# Side-chain changes in a minibinder against a bacterial DUF1579 domain-containing protein

The target was a DUF1579 domain-containing protein from bacteria.

Target sequence: MVGGATHDFDFNHGDWVVTNKRLVQRGANSHEWEVFTSYEKAQLWMGGMVSIDESDFPTKGFRGMSLRTYNPQKDEWAIYWINSGDGILQPPVFGRFEKGVGIFTGDDTDGDRPVKVKFHWSRTDTESPRWSQSFSYDDGNTWETNWIMEFARPE

Starting binder sequence: PSDEERRIAFLEEAFKKILLDLFEEAEKDGGGIEITLELYEFFLEGFGRDHPELREGAERLRRQ

The predicted pose of the binder on its target:
């Protein structure tokens, strides 16, 4: 088994129209969501050991960049994100795929509140992959999903 | 600046910040050195500008 790693993000290659649902107030037990569209261009480099994308969020007025790199010694991906609005590189999340489902975790802050972060990739063997982000404000005991992305090919 | 110039500047700065973190992680645990150096070469080829802090980081990794 190669770990499947060099092909883990093959599904993501190319262009996407993304429906975003994002929680308006994180960490407040809110159920108010905003919905907006983004556009993603994704590429594979180094035989699939690097996945890179550029995202455009026109109604929000910023762009983003994600870079995902596979570490073969750890059999693990690191995922980075930075947006043009603040220029701040978020701490990476780490994880892997098993049978088309990717779970990635790390540590971050939400304002001054420490959080654990979880990314969840699913439906990656379909035409409509899905990504979500959840935070835990209590050291992983409970999780609040605050951003969902549903991918579709253009047109 | 034009919208295209702003896009390129953002991508270059974002990629640089990521590379600096990858250099730091590889120096700490010795893993991923070759892929990190190859990614730096892609950066140089794509943007065509020297960044002393990246060059110095790459040199440190090569000596590992």
């Amino acid at each position: 088994m190669v770990g499947g790693a060099t092909h883990d993000f093959d599904f993501n290659h190319g262009d996407w129209v993304v429906t975003n649902k994002r929680l308006v107030q994180r960490g407040a037990n809110s159920h108010e969501w905003e919905v907006f569209t983004s556009y993603e261009k994704a590429q594979l480099w180094m035989g699939g050991m690097v996945s890179i994308d550029e995202s455009d969020f026109p109604t929000k007025g910023f762009r983003g960049m994600s870079l995902r790199t596979y570490n073969p010694q750890k059999d693990e991906w690191a995922i980075y994100w930075i947006n043009s609005g603040d220029g701040i590189l978020q701490p990476p999340v780490f994880g892997r795929f098993e049978k088309g489902v990717g779970i990635f975790t790390g540590d971050d802050t939400d304002g001054d509140r420490p959080v654990k972060v979880k990314f969840h990739w699913s439906r990656t063997d379909t035409e409509s992959p899905r990504w979500s982000q959840s935070f835990s404000y209590d050291d992983g005991n409970t999780w609040e999903t605050n951003w969902i992305m549903e991918f579709a090919r253009p047109e | 600046p034009s919208d295209e110039e702003r896009r390129i500047a953002f991508l270059e700065e974002a990629f640089k910040k990521i590379l600096l973190d990858l250099f730091e992680e590889a120096e700490k645990d010795g893993g991923g050195i070759e892929i990190t150096l190859e990614l730096y070469e892609f950066f140089l080829e794509g943007f065509g500008r020297d960044h002393p802090e990246l060059r110095e980081g790459a040199e440190r990794l090569r000596r590992q």

All structures and outcomes described here were predicted by computation, and none was measured in an experiment.

## 1. Leu11 to Gln

The first candidate changed Leu11 to Gln in the binder's first helix, where leucine lay against the target's Glu54 and Met65. Predicted binding was essentially unchanged, and the starting design remained the current lead. Glutamine only grazed Met65, and binder Leu39 lost contact with target Trp45, suggesting that the lost packing was dispensable.

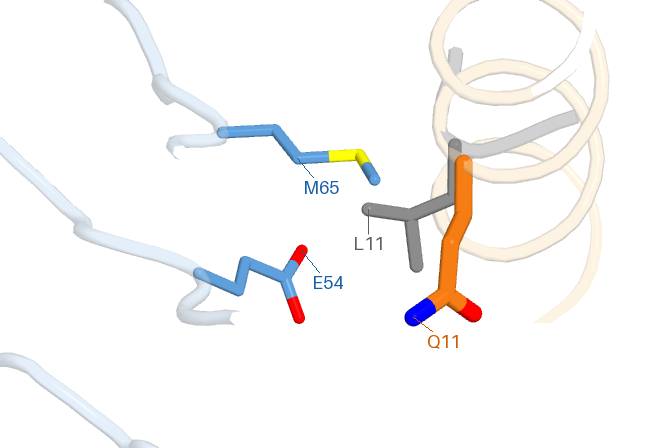
Leu11 to Gln, with the old side chain in gray, the new one in orange, and target Glu54 and Met65 in blue. The close-ups each come from a single predicted structure, whose polar contacts are dashed; the description keeps to bonds found in a majority of the models.

## 2. Arg7 to Trp and Ala14 to Leu

Two changes were made together in the first helix, Arg7 to Trp and Ala14 to Leu. Arg7 had touched target Arg63 and formed a salt bridge with Glu54, while Ala14 sat against target Met65 and Ile82. The candidate was predicted to bind far worse and was dropped. It could not be placed reliably on the target, so the lost charge pair and crowding by larger side chains were only possible explanations.

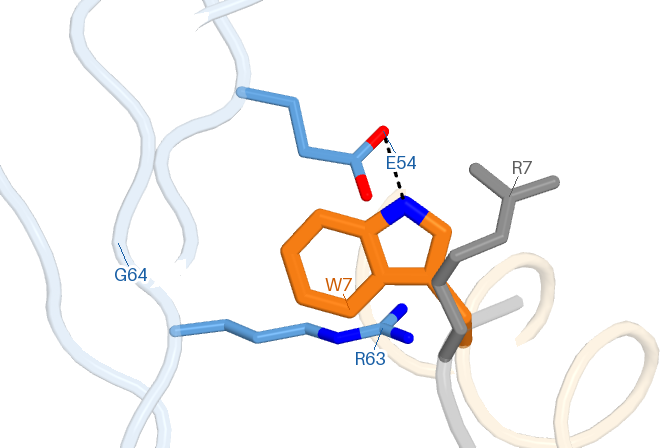
Arg7 to Trp beside target Glu54, Arg63 and Gly64.

## 3. Glu13 to Tyr

Changing Glu13 to Tyr replaced a first-helix residue that had no lasting contact with the target. Predicted binding was much stronger, and this candidate became the current lead. Tyrosine rested on the target's loop residue Gly87 and hydrogen-bonded to its backbone. Binder Lys17 gave up its own bond to that backbone, and binder Leu39 lost contact with target Leu67. Since one hydrogen bond replaced another, the gain may have owed more to removing an unhelpful negative charge than to tyrosine itself.

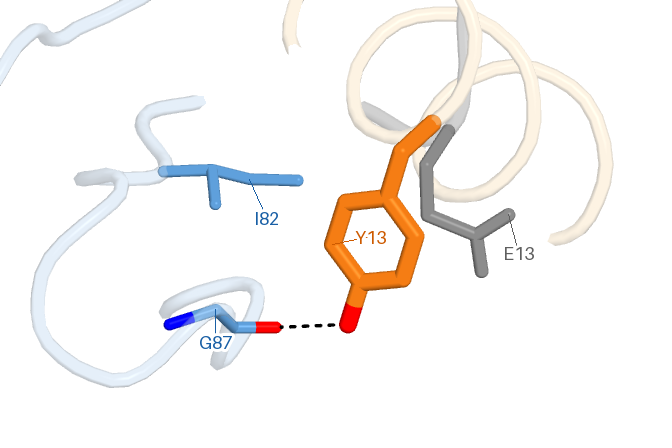
Glu13 to Tyr with target Ile82 and Gly87.

## 4. Phe42 to Lys

In the second helix, Phe42 to Lys removed an aromatic ring that lay on target Trp45 and Met46. The candidate outperformed the current lead in silico and replaced it. Lysine kept only the Trp45 contact, while binder Leu39 regained target Leu67. Lysine's methylene chain can lie along a tryptophan ring with its charge still in water, which may have suited this site and let Leu39 settle better.

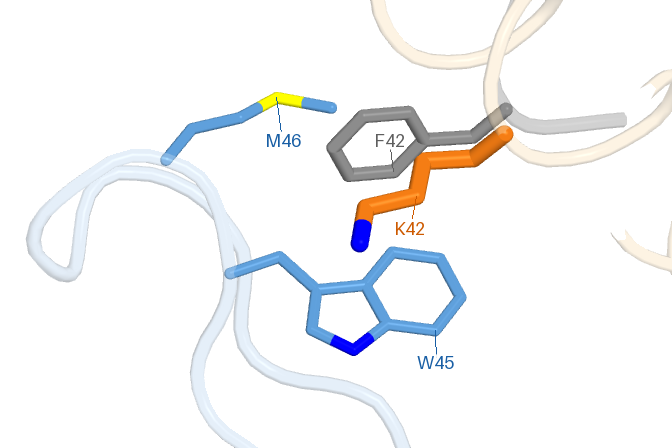
Phe42 to Lys next to target Trp45 and Met46.

## 5. Leu11 to Val and Leu22 to Lys

This candidate combined Leu11 to Val with Leu22 to Lys. In the current lead, these first-helix leucines touched target Glu54 and Tyr80, respectively. The pair was computed to be strongly unfavorable and was not kept. Valine still touched Glu54, and lysine retained Tyr80 while adding a hydrogen bond to target Thr69, so the contacts did not explain the loss. Partial burial of lysine's charge or valine's poor helix propensity may have contributed.

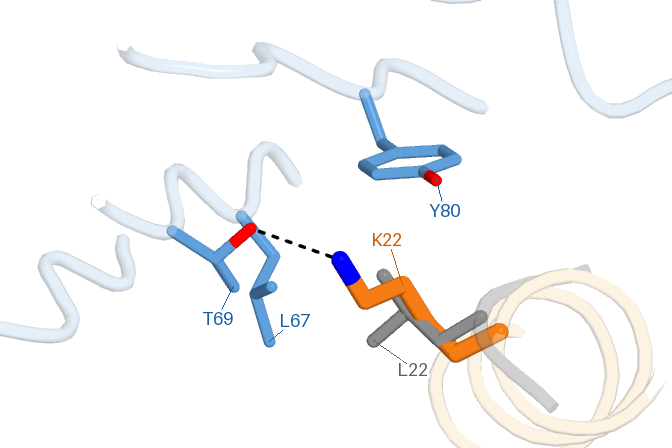
Leu22 to Lys among target Leu67, Thr69 and Tyr80.

## 6. Asp3 to Leu and Lys42 to Ile

Asp3 to Leu was paired with Lys42 to Ile. Asp3, near the binder's amino terminus, had formed a salt bridge with target Arg63, and Lys42 had rested on target Trp45. Predicted binding was far weaker, so the current lead stood. Leu3 made no persistent contact, whereas Ile42 stayed on Trp45. The missing salt bridge was a plausible cause, but the two effects could not be separated.

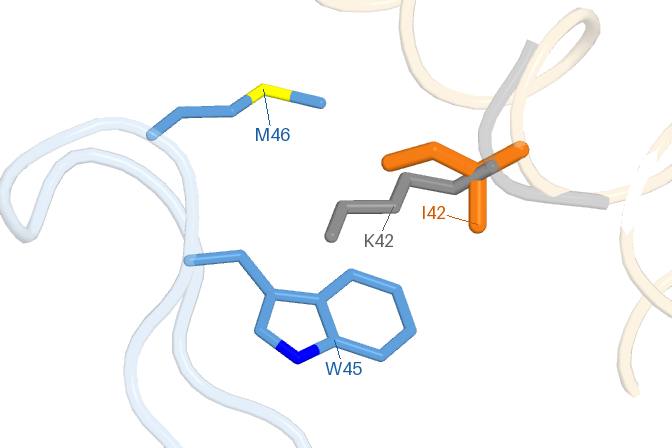
Lys42 to Ile with target Trp45 and Met46.

## 7. Leu39 to Tyr

Leu39 to Tyr altered a second-helix residue nestled among target Trp45, Met46, Val50 and Leu67. The change was predicted to weaken binding greatly and was discarded. No dependable bound arrangement emerged. Tyrosine's larger ring and polar hydroxyl probably fitted poorly into a hydrophobic site that leucine already filled.

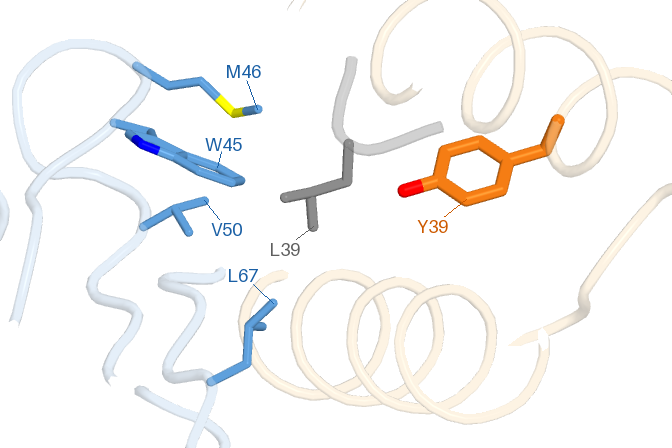
Leu39 to Tyr, superimposed on the earlier design's pose, with target Trp45, Met46, Val50 and Leu67.

## 8. Phe10 to Gln and Leu39 to Val

Each helix received one change, Phe10 to Gln and Leu39 to Val. Phe10 had spanned target Arg63, Gly64, Met65, Ile82, Asn83 and Ser84, while Leu39 occupied the hydrophobic site around target Val50. The candidate underperformed severely in silico and was set aside. Its position on the target was uncertain. Both changes reduced nonpolar surface, and either or both could have loosened the packing.

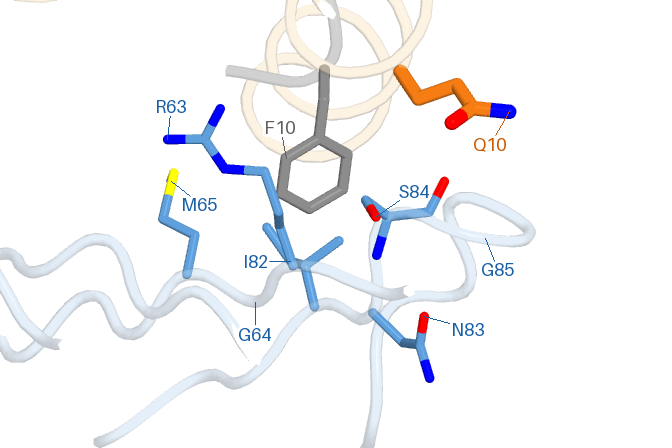
Phe10 to Gln beside the target segments Arg63 to Met65 and Ile82 to Gly85.

## 9. Asp3 to Asn and Lys17 to Phe

Asp3 to Asn and Lys17 to Phe replaced two charged residues in the first helix. The aspartate had paired with target Arg63, and the lysine had leaned on target Ile82. Together they were predicted to weaken binding sharply, and neither was retained. The complex could not be modelled with confidence. Asparagine cannot form a salt bridge, and a rigid ring may have fitted poorly near Ile82, but neither explanation was tested alone.

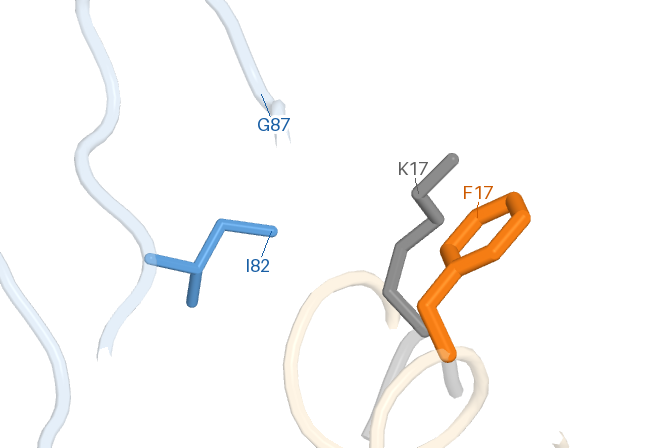
Lys17 to Phe near target Ile82 and Gly87.

## 10. Ala14 to Leu

Ala14 to Leu was next made alone, enlarging the methyl group that faced target Met65 and Ile82. This candidate was predicted to bind far worse, leaving the current lead in place. It yielded no reliable binding geometry, probably because the helix approached the target too closely here to admit leucine. This change could therefore have sufficed to explain candidate 2, and the effect of Arg7 to Trp remained unknown.

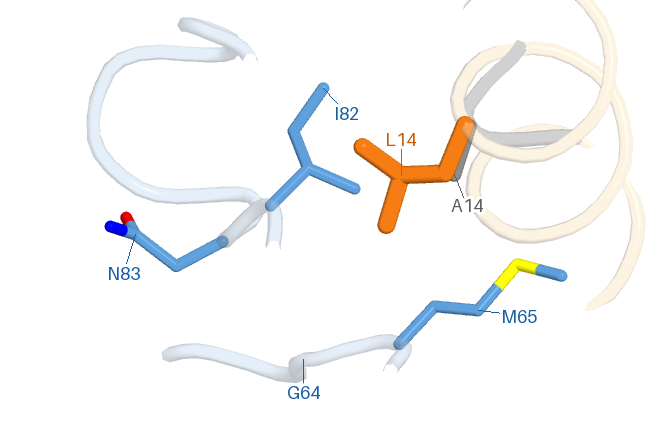
Ala14 to Leu, overlaid on the earlier design's pose, with target Gly64, Met65, Ile82 and Asn83.

## 11. Gly31 to Ala

Early in the second helix, Gly31 to Ala added a methyl group where the binder just brushed target Asn71. The change was computed to be neutral and was not carried forward. Alanine made only glancing contact with target Asn71 and Gln73, apparently too little to matter, while binder Arg7 lost its packing against target Glu54.

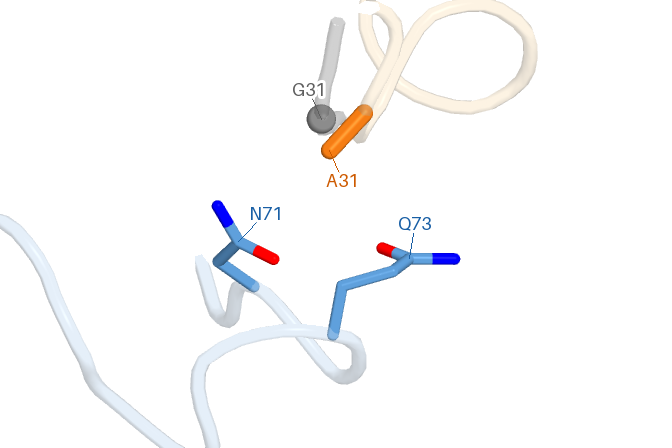
Gly31 to Ala with target Asn71 and Gln73.

## 12. Asp29 to Leu

In the loop between the binder's helices, Asp29 to Leu replaced the salt-bridge partner of target Lys74. Predicted binding was weaker, and aspartate was kept. Leucine scarcely reached Lys74, so the likely cost was a lost charge pair with little packing in return.

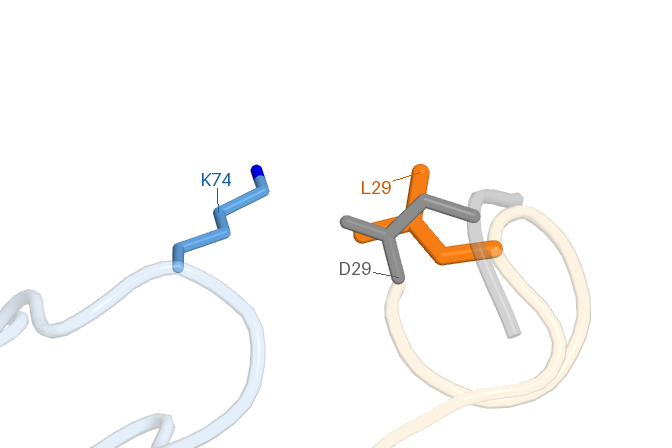
Asp29 to Leu beside target Lys74.

## 13. Gly32 to Met and Gly46 to Ile

Gly32 to Met and Gly46 to Ile added two side chains to the second helix. Gly32 had lightly touched target Gln73, and Gly46 had no consistent partner. The candidate was predicted to bind better and became the current lead. Methionine packed against target Asn71, and isoleucine against target Trp45. Either contact may have helped, as may the stiffening of a helix that had lost two glycines, so neither change could be credited individually.

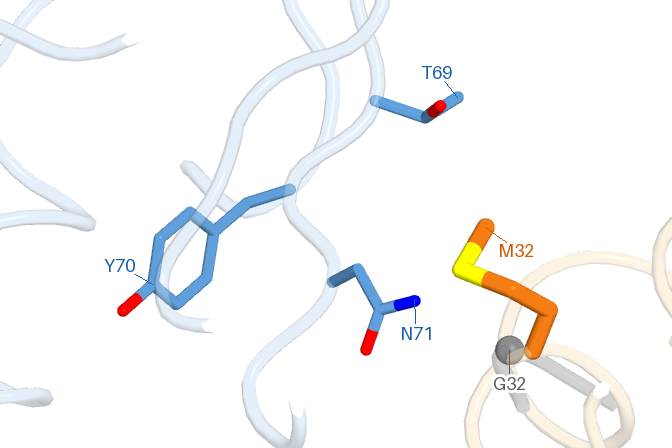
Gly32 to Met with target Thr69, Tyr70 and Asn71.

## 14. Asp21 to Asn and Glu25 to Gln

Asp21 to Asn and Glu25 to Gln turned two first-helix acids into amides. Asp21 had hydrogen-bonded to target Tyr80 and lain against both it and Leu89, while Glu25 only skimmed Tyr80. The candidate performed comparably in silico, and the current lead was retained. Asn21 kept just the Leu89 contact and Gln25 had no stable partner, suggesting that the two charges and the hydrogen bond offered little net benefit.

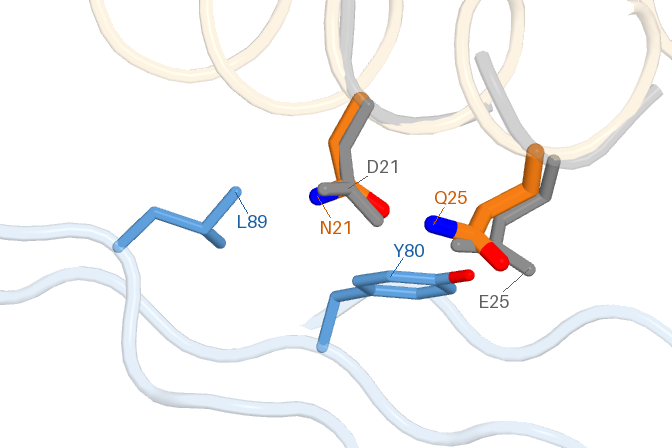
Asp21 to Asn and Glu25 to Gln near target Tyr80 and Leu89.

## 15. Tyr13 to Leu

Tyr13 to Leu removed the side chain that rested on target Gly87 and bonded to its backbone. Predicted binding stayed about level, and tyrosine was kept. Leucine did not engage the target steadily, but binder Lys17 recovered its hydrogen bond to Gly87. Binder Leu11 also regained target Met65, while binder Asp21 lost target Leu89. The result supported the inference that the gain in candidate 3 came mainly from removing glutamate.

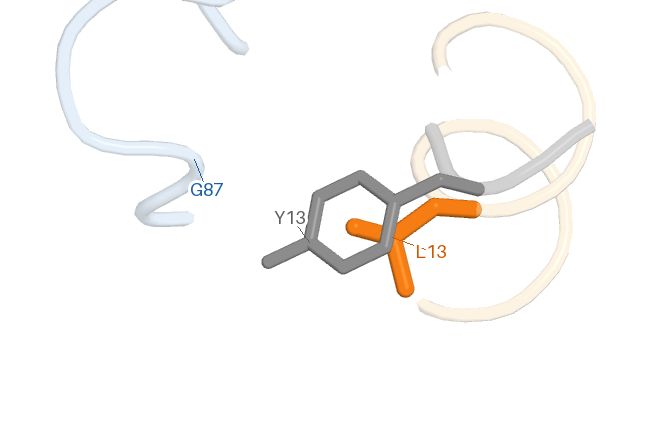
Tyr13 to Leu beside target Gly87.

## 16. Leu22 to Val

Leu22 to Val shortened a first-helix side chain lying against target Tyr80. The change had little effect on predicted binding and was not adopted. Valine still reached Tyr80. Binder Tyr13 and Ile18 gained contacts with target Ile82 and Met65, respectively, which may have offset lost packing at binder Ala14 and Phe15 and the lost hydrogen bond from binder Asp21.

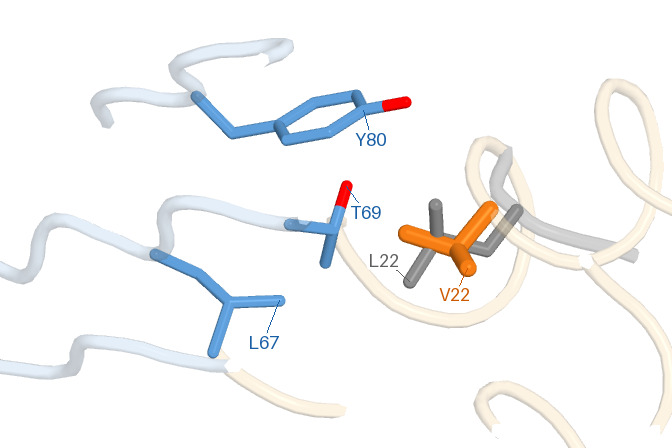
Leu22 to Val among target Leu67, Thr69 and Tyr80.

## 17. Leu11 to Lys

Leu11 to Lys placed a positive charge where leucine had touched target Glu54. The candidate was predicted to bind about as well as the current lead, which it did not replace. Lysine formed a salt bridge with Glu54 and reached target Met65, with small packing shifts nearby. The bridge may have added little because binder Arg7 already paired with the same glutamate.

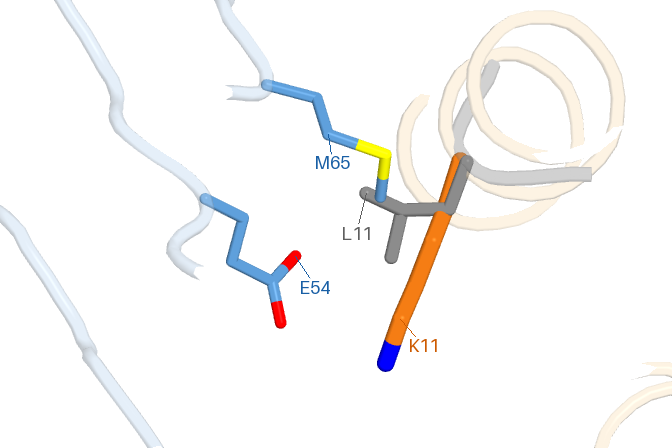
Leu11 to Lys with target Glu54 and Met65.

## The best design and what the predictions favored

Candidate 13 was the best overall and was predicted to bind far better than the starting design. It carried Glu13 to Tyr, Gly32 to Met, Phe42 to Lys and Gly46 to Ile, and its interface was modelled with confidence.

Final binder sequence: PSDEERRIAFLEYAFKKILLDLFEEAEKDGGMIEITLELYEKFLEIFGRDHPELREGAERLRRQ

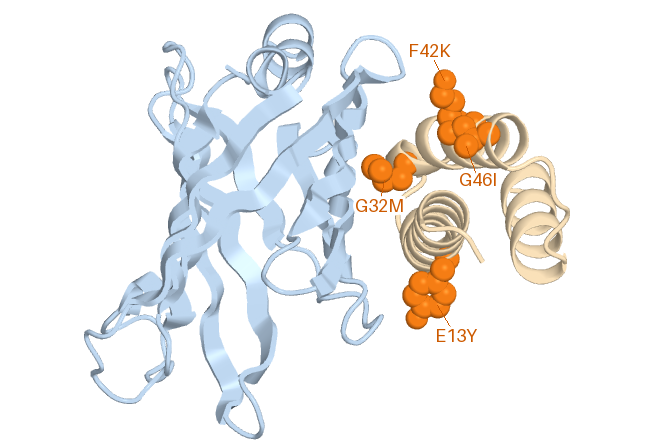
The final complex, with the target in pale blue, the binder in pale orange, and side chains that differ from the start as orange spheres.

The predictions favored two helices presenting closely fitted nonpolar side chains to the target's strands. The clearest preferences were for a small residue at binder position 14, facing target Met65 and Ile82, and for leucine at position 39, among target Trp45, Met46, Val50 and Leu67. Binder Phe10 made broad contact but was never changed alone. Binder Phe15, Ile18 and Ile35 extended the nonpolar face and were not varied.

Around this core, the predictions favored binder Asp29 opposite target Lys74, lysine over phenylalanine at position 42, and Met32 with Ile46 in place of glycines. Position 13 accepted tyrosine or leucine, whereas glutamate was disfavored. Binder Arg7 kept its salt bridge to target Glu54, although its value was not isolated. The case for binder Asp3 was less certain, because it was only changed in pairs and its salt bridge was absent from the final interface.

Binder position 11 tolerated glutamine or lysine, position 22 tolerated valine, and positions 21 and 25 together tolerated amides, so a polar contact gained or lost did not always alter predicted binding. The changes the predictions most clearly argued against were added bulk at positions 14 and 39, glutamate at position 13, and loss of the acid at position 29.